Editing a minibinder against an aldehyde ferredoxin oxidoreductase domain

A tyrosine stood out on one helix of the target, with glutamates and leucines around it and a stretch of proline-containing loops nearby. The target was an aldehyde ferredoxin oxidoreductase C-terminal domain-containing protein from the TACK group of archaea, and the binder was a 73-residue helical minibinder. All structures and binding effects described here were model predictions, and experiments might show something different.

Target sequence: MTGERIFNLERCYNIRDAELTRKDDYLPEREFEEPLTIGPAKGTVLSKEDFEKELDEYYELRGWDKTTGRPTKAKLEELGLADVAETLIKLGLIQ

Starting binder sequence: QSIREKLRNEFGFSEKQIDTAVEILNKFKHNKDPIYIRRVGLLIILVLRKQGFRIHGEKALRLMDVIEDYLLQ

Backbone model:
């Protein structure tokens, strides 16, 4: 809980300051087009579709909205960050 | 404790799995931007899953945290 609260608070600071969204959690496009070139993973092509599935799972585990990549009001309230949630709602950054 | 030792000791990765993770970390080790850090962890998890290694739930979140901490040093 305490570590999770700090992690979510830091995410919220980045959202307020940079308006981070789901797109900001993506790799550069070329990383999805080029196979890995060294090591045991050589030849593996990283599907953007598969990356998006992993990102969805990550957001689900964090309690974040999959469309925006931002913590949900419910998650922030669970963590004792209801005042942070209200600030972001007033700014139009979360629902 | 080195990232290899942490992956071995905390997550039980085989040497092949550690080599895979380190290869990906080396690809992104020059990018210290916190905005991009999370995606490196997701990439490692994706690659390991395509190789048949499954990591889910809280262990996946812990791995993400470990990778992010390493990259932000």
């Amino acid at each position: 809980m305490t570590g999770e609260r700090i992690f979510n608070l830091e995410r919220c600071y980045n959202i307020r300051d940079a308006e981070l969204t789901r797109k900001d959690d993506y790799l550069p496009e070329r990383e999805f087009e080029e196979p890995l070139t060294i090591g045991p993973a050589k030849g593996t092509v990283l599907s953007k579709e598969d990356f998006e599935k992993e990102l969805d799972e990550y957001y689900e585990l964090r309690g974040w909205d999959k469309t925006t990549g931002r913590p949900t009001k419910a998650k922030l309230e669970e963590l004792g960050l209801a005042d942070v949630a209200e600030t972001l709602i007033k700014l139009g950054l979360i629902q | 404790q080195s990232i290899r030792e942490k992956l071995r000791n905390e997550f039980g990765f085989s040497e092949k799995q550690i080599d895979t993770a380190v290869e990906i970390l080396n690809k992104f080790k020059h990018n210290k931007d916190p905005i991009y850090i999370r995606r490196v962890g997701l990439l490692i998890i994706l690659v390991l899953r395509k190789q048949g290694f499954r990591i889910h739930g809280e262990k996946a979140l812990r791995l993400m945290d470990v990778i992010e901490d390493y990259l932000l040093q």

Every edit was made in the binder, and each trial was compared with the parent sequence, meaning the best design up to that point. The starting binder could not be placed on the target with confidence, so it offered no reliable contacts to work from.

1. D19M and E23Q removed two negative charges from the binder's second helix, where neither residue had a known partner. The prediction placed the pair about level with the parent sequence, which was kept. The binder still had no dependable position on the target, so little could be learned about either side chain.

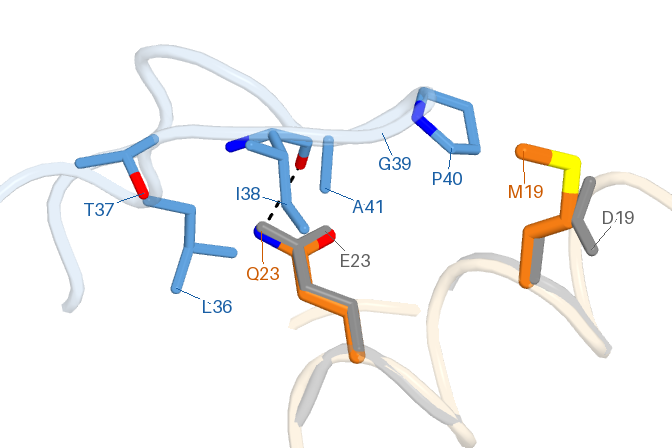
Edits D19M and E23Q near target Ile38, Gly39 and Pro40, with old side chains in gray, new ones in orange and target residues in blue. Throughout, dashed lines are the polar contacts of just the one model drawn; the text counts only contacts that most of the models share.

2. R49I exchanged a long, positively charged side chain on the binder's third helix for a branched hydrocarbon. The contacts of Arg49 were unknown at this stage. The edit was predicted to destabilize the complex and was dropped. A positive charge might have been useful against so acidic a target, but with neither version reliably placed, no contact could explain the loss.

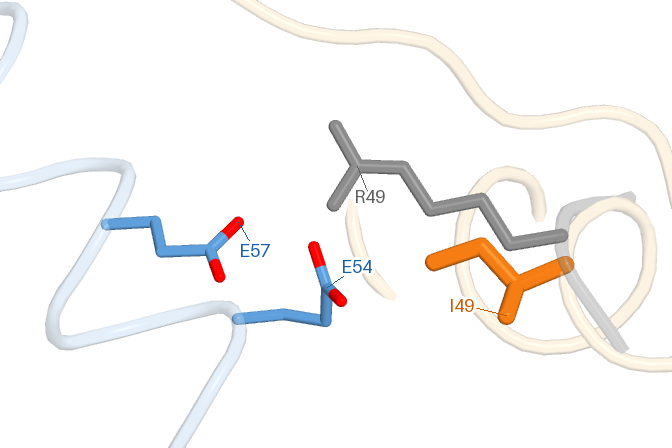
Edit R49I, with target Glu54 and Glu57.

3. I67L moved the branch point of a hydrophobic side chain on the binder's fourth helix, again at a position with no established partner. Compared with the parent sequence, the binder showed essentially no change in predicted affinity, and the edit was not kept. Its placement remained uncertain.

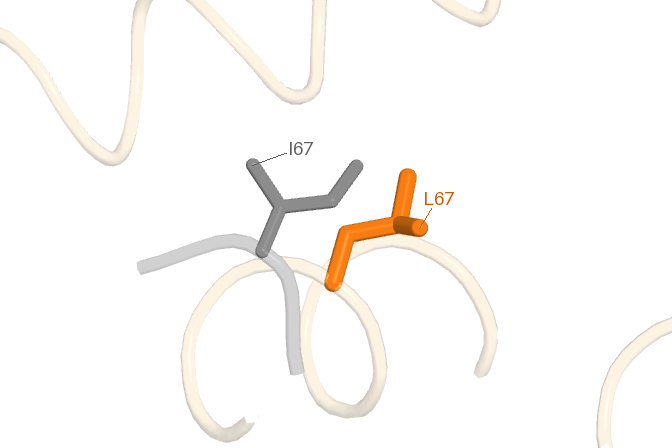
Edit I67L, with no target residue near enough to be drawn.

4. R38M replaced an arginine on the third helix with an uncharged, flexible side chain, while E68D shortened an acid on the fourth. Neither old residue had defined contacts. The model ranked the pair above the parent sequence, and this design became the new parent. The binder now settled into a credible position, with Met38 against target Asp25 and Tyr58, and Asp68 just grazing target Phe7. Methionine could plausibly lie against the tyrosine ring without bringing a positive charge toward the target's nearby Arg11. That made R38M an attractive explanation, although the two edits were not tested separately.

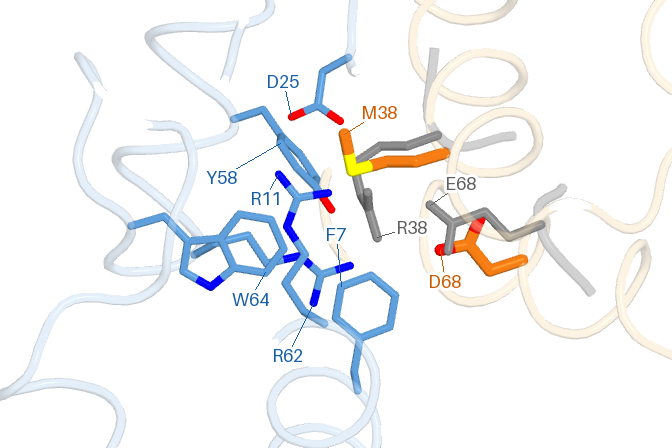
Edits R38M and E68D, with target Phe7, Arg11, Asp25 and Tyr58.

5. I35L and I45V were both conservative hydrophobic swaps. Binder Ile35, in the loop before the third helix, rested on target Leu20 and Asp24, while Ile45 in that helix only brushed target Glu54. The computed stability of the complex was about unchanged, and the parent sequence stayed. Leu35 kept Leu20 and traded Asp24 for Asn14, and Val45 remained marginal at Glu54. Elsewhere, binder Asp19 took over from Glu23 against target Pro40. These looked like exchanges of roughly equivalent contacts.

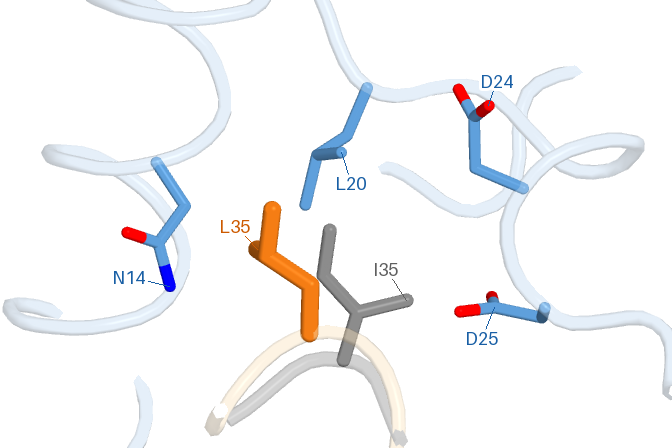
Edit I35L, with target Asn14, Leu20, Asp24 and Asp25.

6. E58D shortened an acidic residue on the binder's fourth helix that had no persistent contact with the target. Predicted affinity was much the same as for the parent sequence, so the edit was left behind. Asp58 found no partner either, and although binder Asp19 again picked up target Pro40, this brought no evident benefit. Keeping the same charge away from the interface probably changed very little.

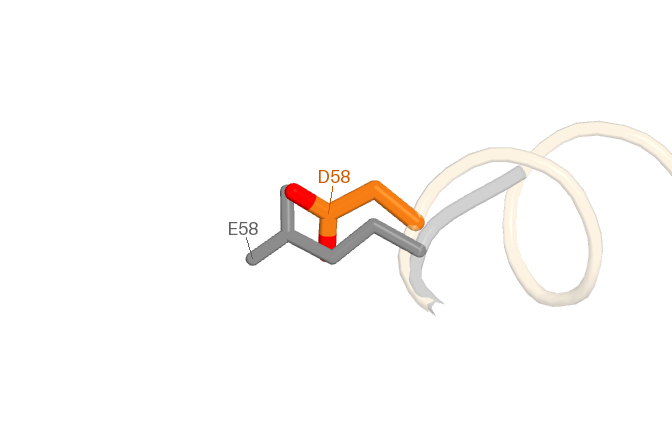
Edit E58D, with no target residue within drawing range.

7. L42A cut a leucine on the binder's third helix back to a methyl group. Leu42 had lain against the rings of target Phe51 and Tyr58. The prediction put this variant below the parent sequence, and it was discarded. The model could no longer place the binder reliably. Alanine was presumably too short to reach the two rings, leaving a gap in the middle of the interface.

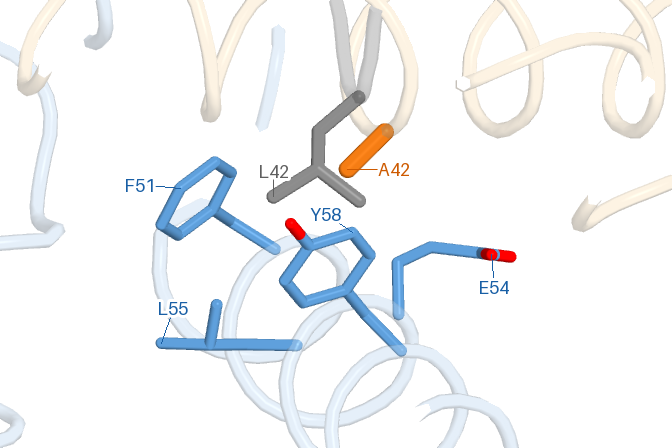
Edit L42A, with target Phe51, Glu54, Leu55 and Tyr58.

8. L42A was next combined with R49I. In the parent sequence, binder Leu42 met target Phe51 and Tyr58, while Arg49 lay along target Glu54 and formed salt bridges with it and with Glu57. The pair was predicted to destabilize the complex severely and was rejected. Again no trustworthy binding position emerged. The loss was larger than with L42A alone, which suggested that the arginine mattered in its own right, as trial 2 had also indicated. Isoleucine had no charge to offer the two glutamates.

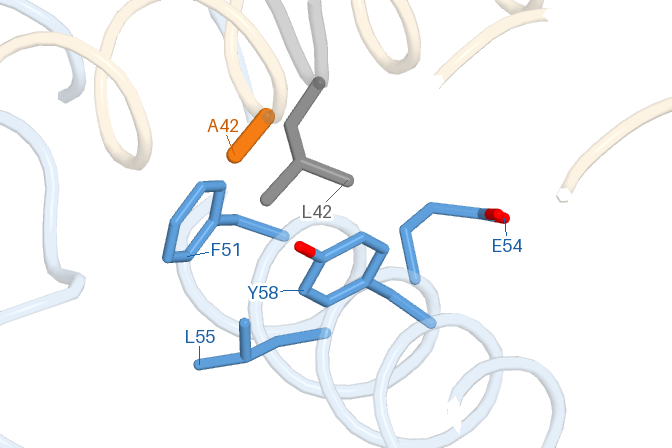
Edit L42A from the pair, with target Phe51, Glu54, Leu55 and Tyr58.

9. R39P put a proline near the start of the binder's third helix. Arg39 had lain along target Asp25, Tyr26 and Leu27 and donated a hydrogen bond to the backbone of Tyr26. Relative to the parent sequence, the binder gained predicted affinity, and the edit was carried forward. Pro39 gave up the hydrogen bond but kept all three neighbors and added target Phe51. Proline is often well tolerated in the first turn of a helix, and its compact, nonpolar ring seemed to fit between the target's loop and Phe51 better than a long charged chain had.

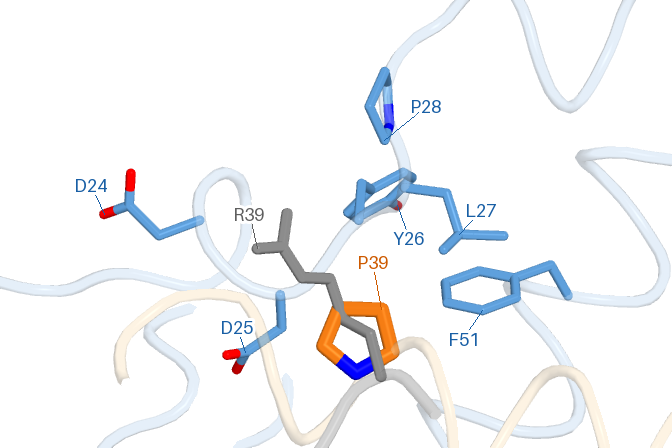
Edit R39P, with target Asp25, Tyr26, Leu27 and Phe51.

10. L61F enlarged a residue on the binder's fourth helix that sat against the target's Tyr58, Leu61 and Arg62. The model ranked it below the parent sequence, and leucine was retained. Phe61 touched the same residues, but the salt bridge between binder Asp65 and target Arg62 disappeared. The rigid ring thus gained no partner and may have crowded the arginine out of its ion pair.

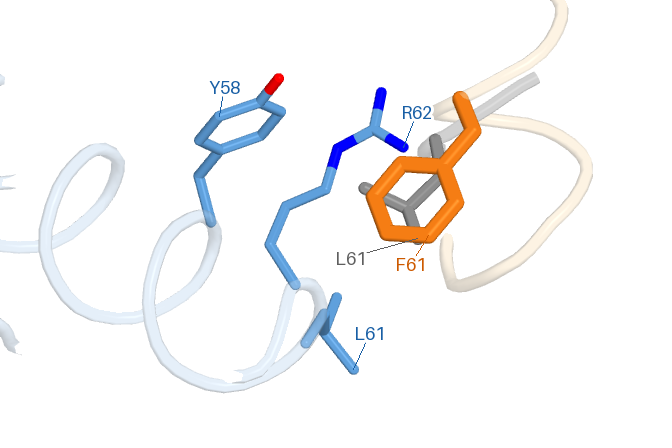
Edit L61F, with target Tyr58, Leu61 and Arg62.

11. L42K and Q51E introduced a positive and a negative charge into the third helix. Binder Leu42 was by now nestled among target Phe51, Leu55 and Tyr58, whereas Gln51 only skimmed target Pro40 and Ala41. The computed outcome was a large destabilization, and both edits were dropped. The binder lost its well-defined placement. Burying a lysine charge among nonpolar side chains was the likelier cause, though an added acid facing an acidic target could also have contributed.

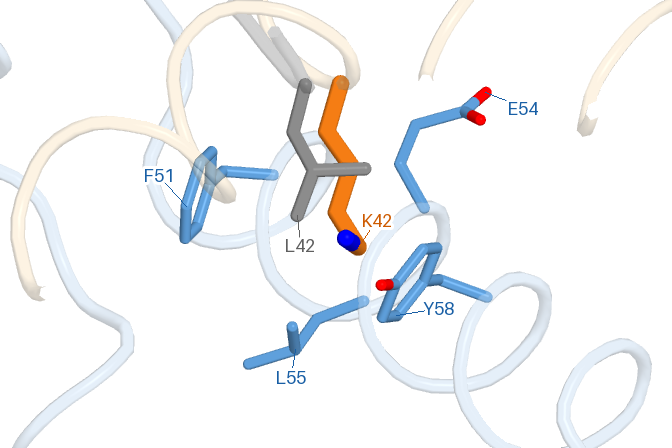
Edit L42K, with target Phe51, Glu54, Leu55 and Tyr58.

12. Y36I, M38Y and K50M were tried together. The binder's loop residue Tyr36 made only slight contact with target Asp24; on the third helix, Met38 lay against target Asp25 and Tyr58, and Lys50 formed a salt bridge with target Asp50. Predicted affinity fell far below that of the parent sequence, which was kept. In a shifted arrangement, Tyr38 lay on target Leu27 and Pro28, Ile36 grazed Leu20 and Asp24, and Met50 touched Thr44 with no salt bridge. Binder Leu46 also lost target Glu54, and new contacts elsewhere did not compensate. Tyrosine may have been too bulky for the methionine's place, but the lost ion pair was an equally reasonable suspect.

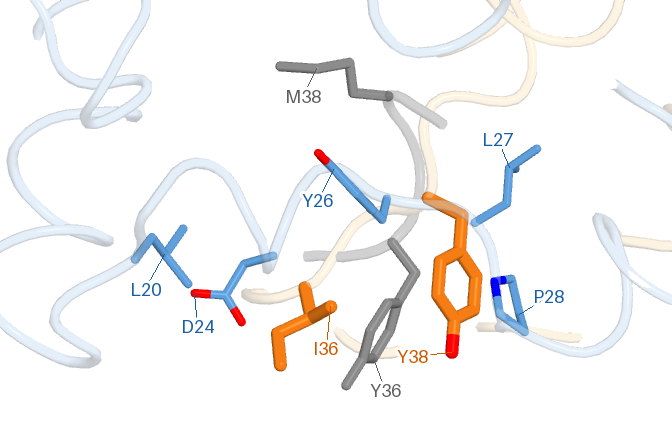
Edits M38Y and Y36I, with the old binder laid onto the new pose, near target Leu20, Asp24, Leu27 and Pro28.

13. D68M revisited the fourth helix, where binder Asp68 scarcely reached target Phe7. The prediction placed the edit above the parent sequence, and it was adopted. Met68 now made proper contact with Phe7. A short carboxylate has little to gain from the face of an aromatic ring, and the longer, nonpolar methionine probably helped by covering it.

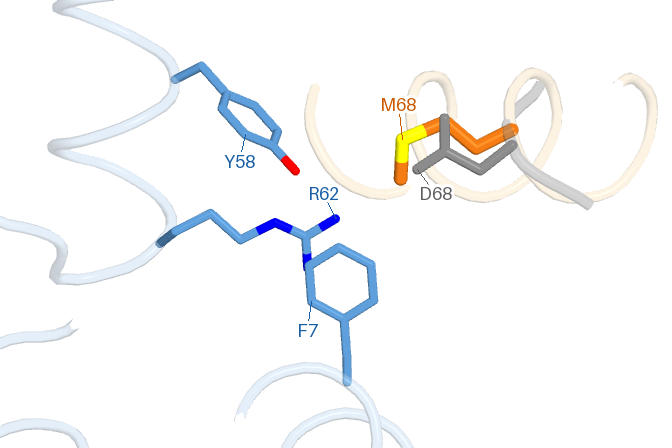
Edit D68M, with target Phe7, Tyr58 and Arg62.

14. F28L shrank a residue on the binder's second helix that touched target Leu27 and Glu31, and P39N replaced the proline lying against target Asp25, Tyr26, Leu27 and Phe51. The pair was predicted to destabilize the complex greatly and was not kept. Leu28 moved to target Pro35. Asn39 hydrogen-bonded to the backbone of Asp25 and touched Leu27 and Phe32, but lost Tyr26 and Phe51. Contacts rearranged along the second helix, including loss of the salt bridge from binder Lys27 to target Glu31. Either edit could have been responsible, but as with Arg39, a backbone hydrogen bond did not appear to substitute for close nonpolar packing.

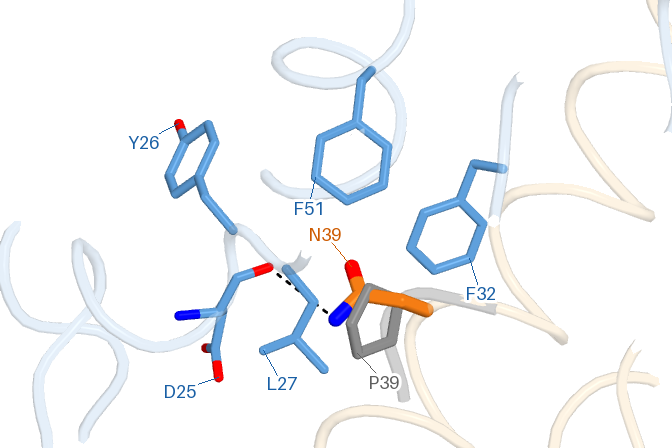
Edit P39N, with target Asp25, Tyr26, Leu27, Phe32 and Phe51.

15. E23F and K27Y put aromatic rings on the second helix, and A60M lengthened a side chain on the fourth. Binder Glu23 had touched target Ile38 and Gly39, with a hydrogen bond to the Gly39 backbone; Lys27 had paired with target Glu31; and Ala60 had no lasting contact. Compared with the parent sequence, the binder showed a gain in predicted affinity, and all three edits were carried forward. Phe23 covered target Ile38, Gly39 and Pro40. Tyr27 lay on target Glu34 and Pro35 and hydrogen-bonded to Glu34, while Met60 reached target Glu54, Glu57, Tyr58 and Leu61. Aromatic rings stack well on prolines, and the added packing plausibly outweighed the polar interactions given up, though the credit could not be divided among the edits.

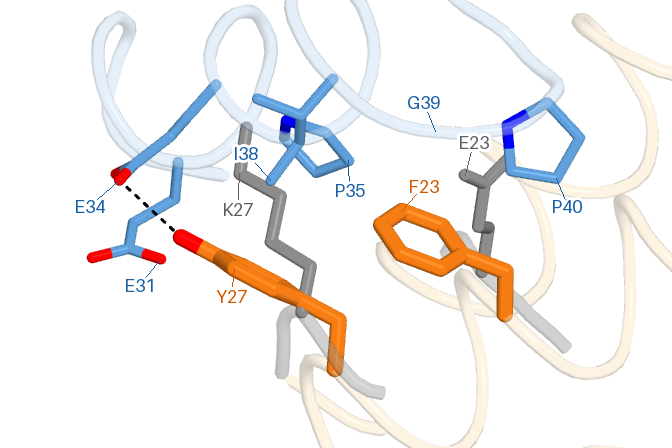
Edits E23F and K27Y, with target Glu34, Pro35, Ile38, Gly39 and Pro40.

16. F53A removed a ring from the loop after the binder's third helix, and I67M changed a residue on the fourth. Neither old side chain was in regular contact with the target. The model ranked the pair above the parent sequence, and it became the new parent. Ala53 and Met67 also stayed clear of the target, but binder Lys32 now lay against target Glu31 and formed salt bridges with Glu31 and Glu34. The effect was presumably indirect, and the contacts did not reveal how either edit produced it.

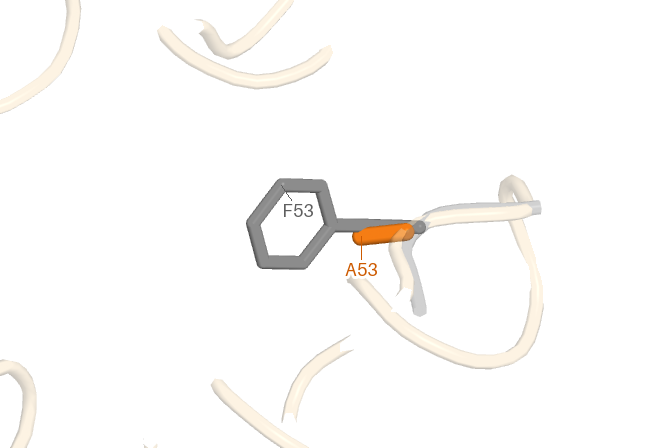
Edit F53A, with no target residue close enough to be shown.

17. L42Q put a polar, uncharged side chain where binder Leu42 met target Phe51, Glu54, Leu55 and Tyr58. The complex was predicted to be about as stable as before, and the parent sequence stayed. Gln42 kept both aromatic partners but lost Glu54 and Leu55, and binder Pro39 lost target Phe51. Taken with the alanine and lysine variants, this suggested that reaching the rings without a charge mattered more than being strictly hydrophobic. The interface had also grown since those trials and may have become more forgiving.

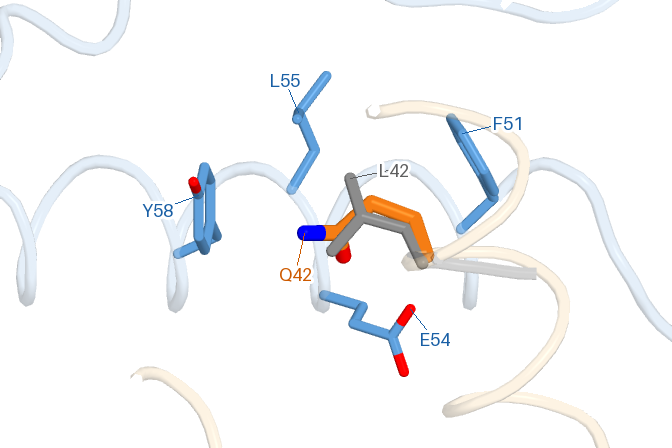
Edit L42Q, with target Phe51, Glu54, Leu55 and Tyr58.

18. M38V placed a short, branched side chain where binder Met38 lay against target Asp25 and Tyr58. Against the parent sequence, the binder showed a loss of predicted affinity, and the edit was dropped. Val38 kept both partners, but binder Lys32 lost its salt bridge to target Glu34, and binder Leu46 lost target Phe32. Valine may have filled the space less fully and altered how the helix sat, so nonpolar character alone seemed insufficient here.

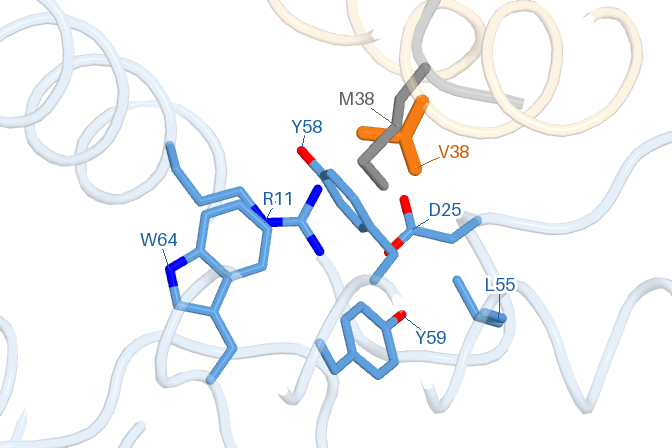
Edit M38V, with target Arg11, Asp25, Leu55 and Tyr58.

19. M38K, P39T and R49I changed three positions on the third helix. Binder Met38 touched target Asp25 and Tyr58, Pro39 lay against the target's Asp25 to Leu27 stretch and Phe51, and Arg49 paired with target Glu54 and Glu57. The prediction placed this design far below the parent sequence, which was retained. Lys38 gained Trp64 and a salt bridge to Asp25, but brought its charge close to target Arg11. Thr39 hydrogen-bonded to the Asp25 backbone and packed only against Leu27, while Ile49 touched Glu54 with both salt bridges gone. Binder Tyr27 also lost its hydrogen bond to Glu34 and its contact with Pro35. Each edit echoed an earlier liability, but their individual costs could not be separated.

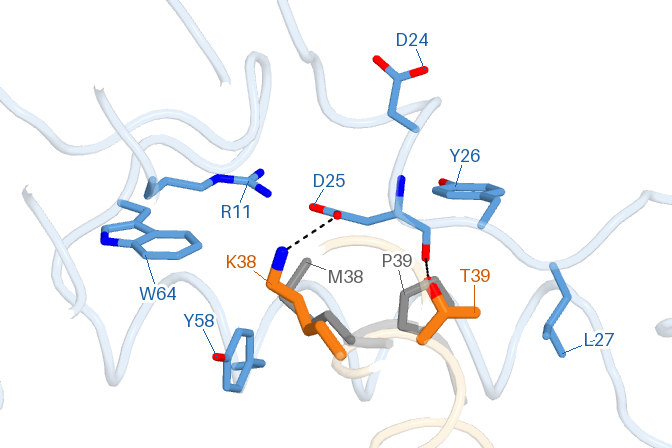
Edits M38K and P39T, with target Arg11, Asp25, Leu27, Tyr58 and Trp64.

The best design overall came from trial 16 and differed from the start by E23F, K27Y, R38M, R39P, F53A, A60M, I67M and E68M. It was predicted to bind far better than the starting sequence, with a confidently modelled interface.

Final binder sequence: QSIREKLRNEFGFSEKQIDTAVFILNYFKHNKDPIYIMPVGLLIILVLRKQGARIHGEKMLRLMDVMMDYLLQ

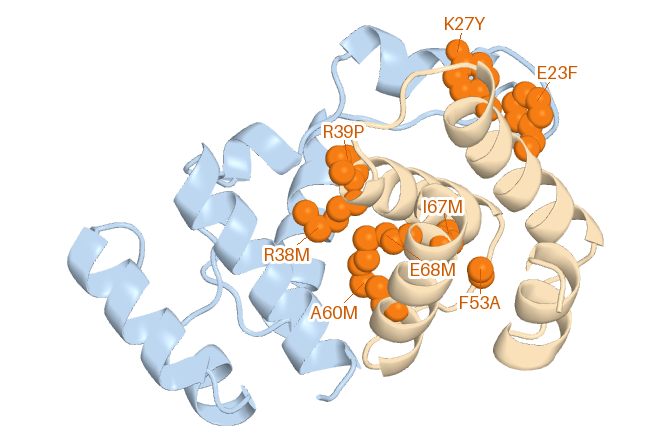
The whole final complex, with the target in pale blue, the binder in pale orange and side chains that differ from the start as orange spheres.

The predictions favored a binder that surrounded target Tyr58 and Phe51 with uncharged side chains of suitable size. On the third helix, this meant a long, flexible methionine at position 38, a compact proline at 39, and a residue at 42 long enough to reach both rings, either leucine or glutamine. Binder Leu43 and Leu46 extended this patch to target Phe32. From the fourth helix, Met60, Leu61 and Met64 closed around target Tyr58, and Met68 covered target Phe7. Aromatic residues at binder positions 23, 27 and 28 suited the target's loop around Pro35 and Pro40, although none was tested alone.

Around this core, the models favored complementary charges: binder Arg49 against target Glu54 and Glu57, Lys50 against Asp50, Lys32 against Glu31 and Glu34, and Asp65 against Arg62. Arg49 had the most direct support. The single edits that the predictions argued against were alanine at binder position 42, valine at 38, isoleucine at 49 and phenylalanine at 61. With less certainty, because they came alongside other edits, the predictions also disfavored a positive charge at 38 or 42, a bulky ring at 38, and a small polar residue in place of Pro39.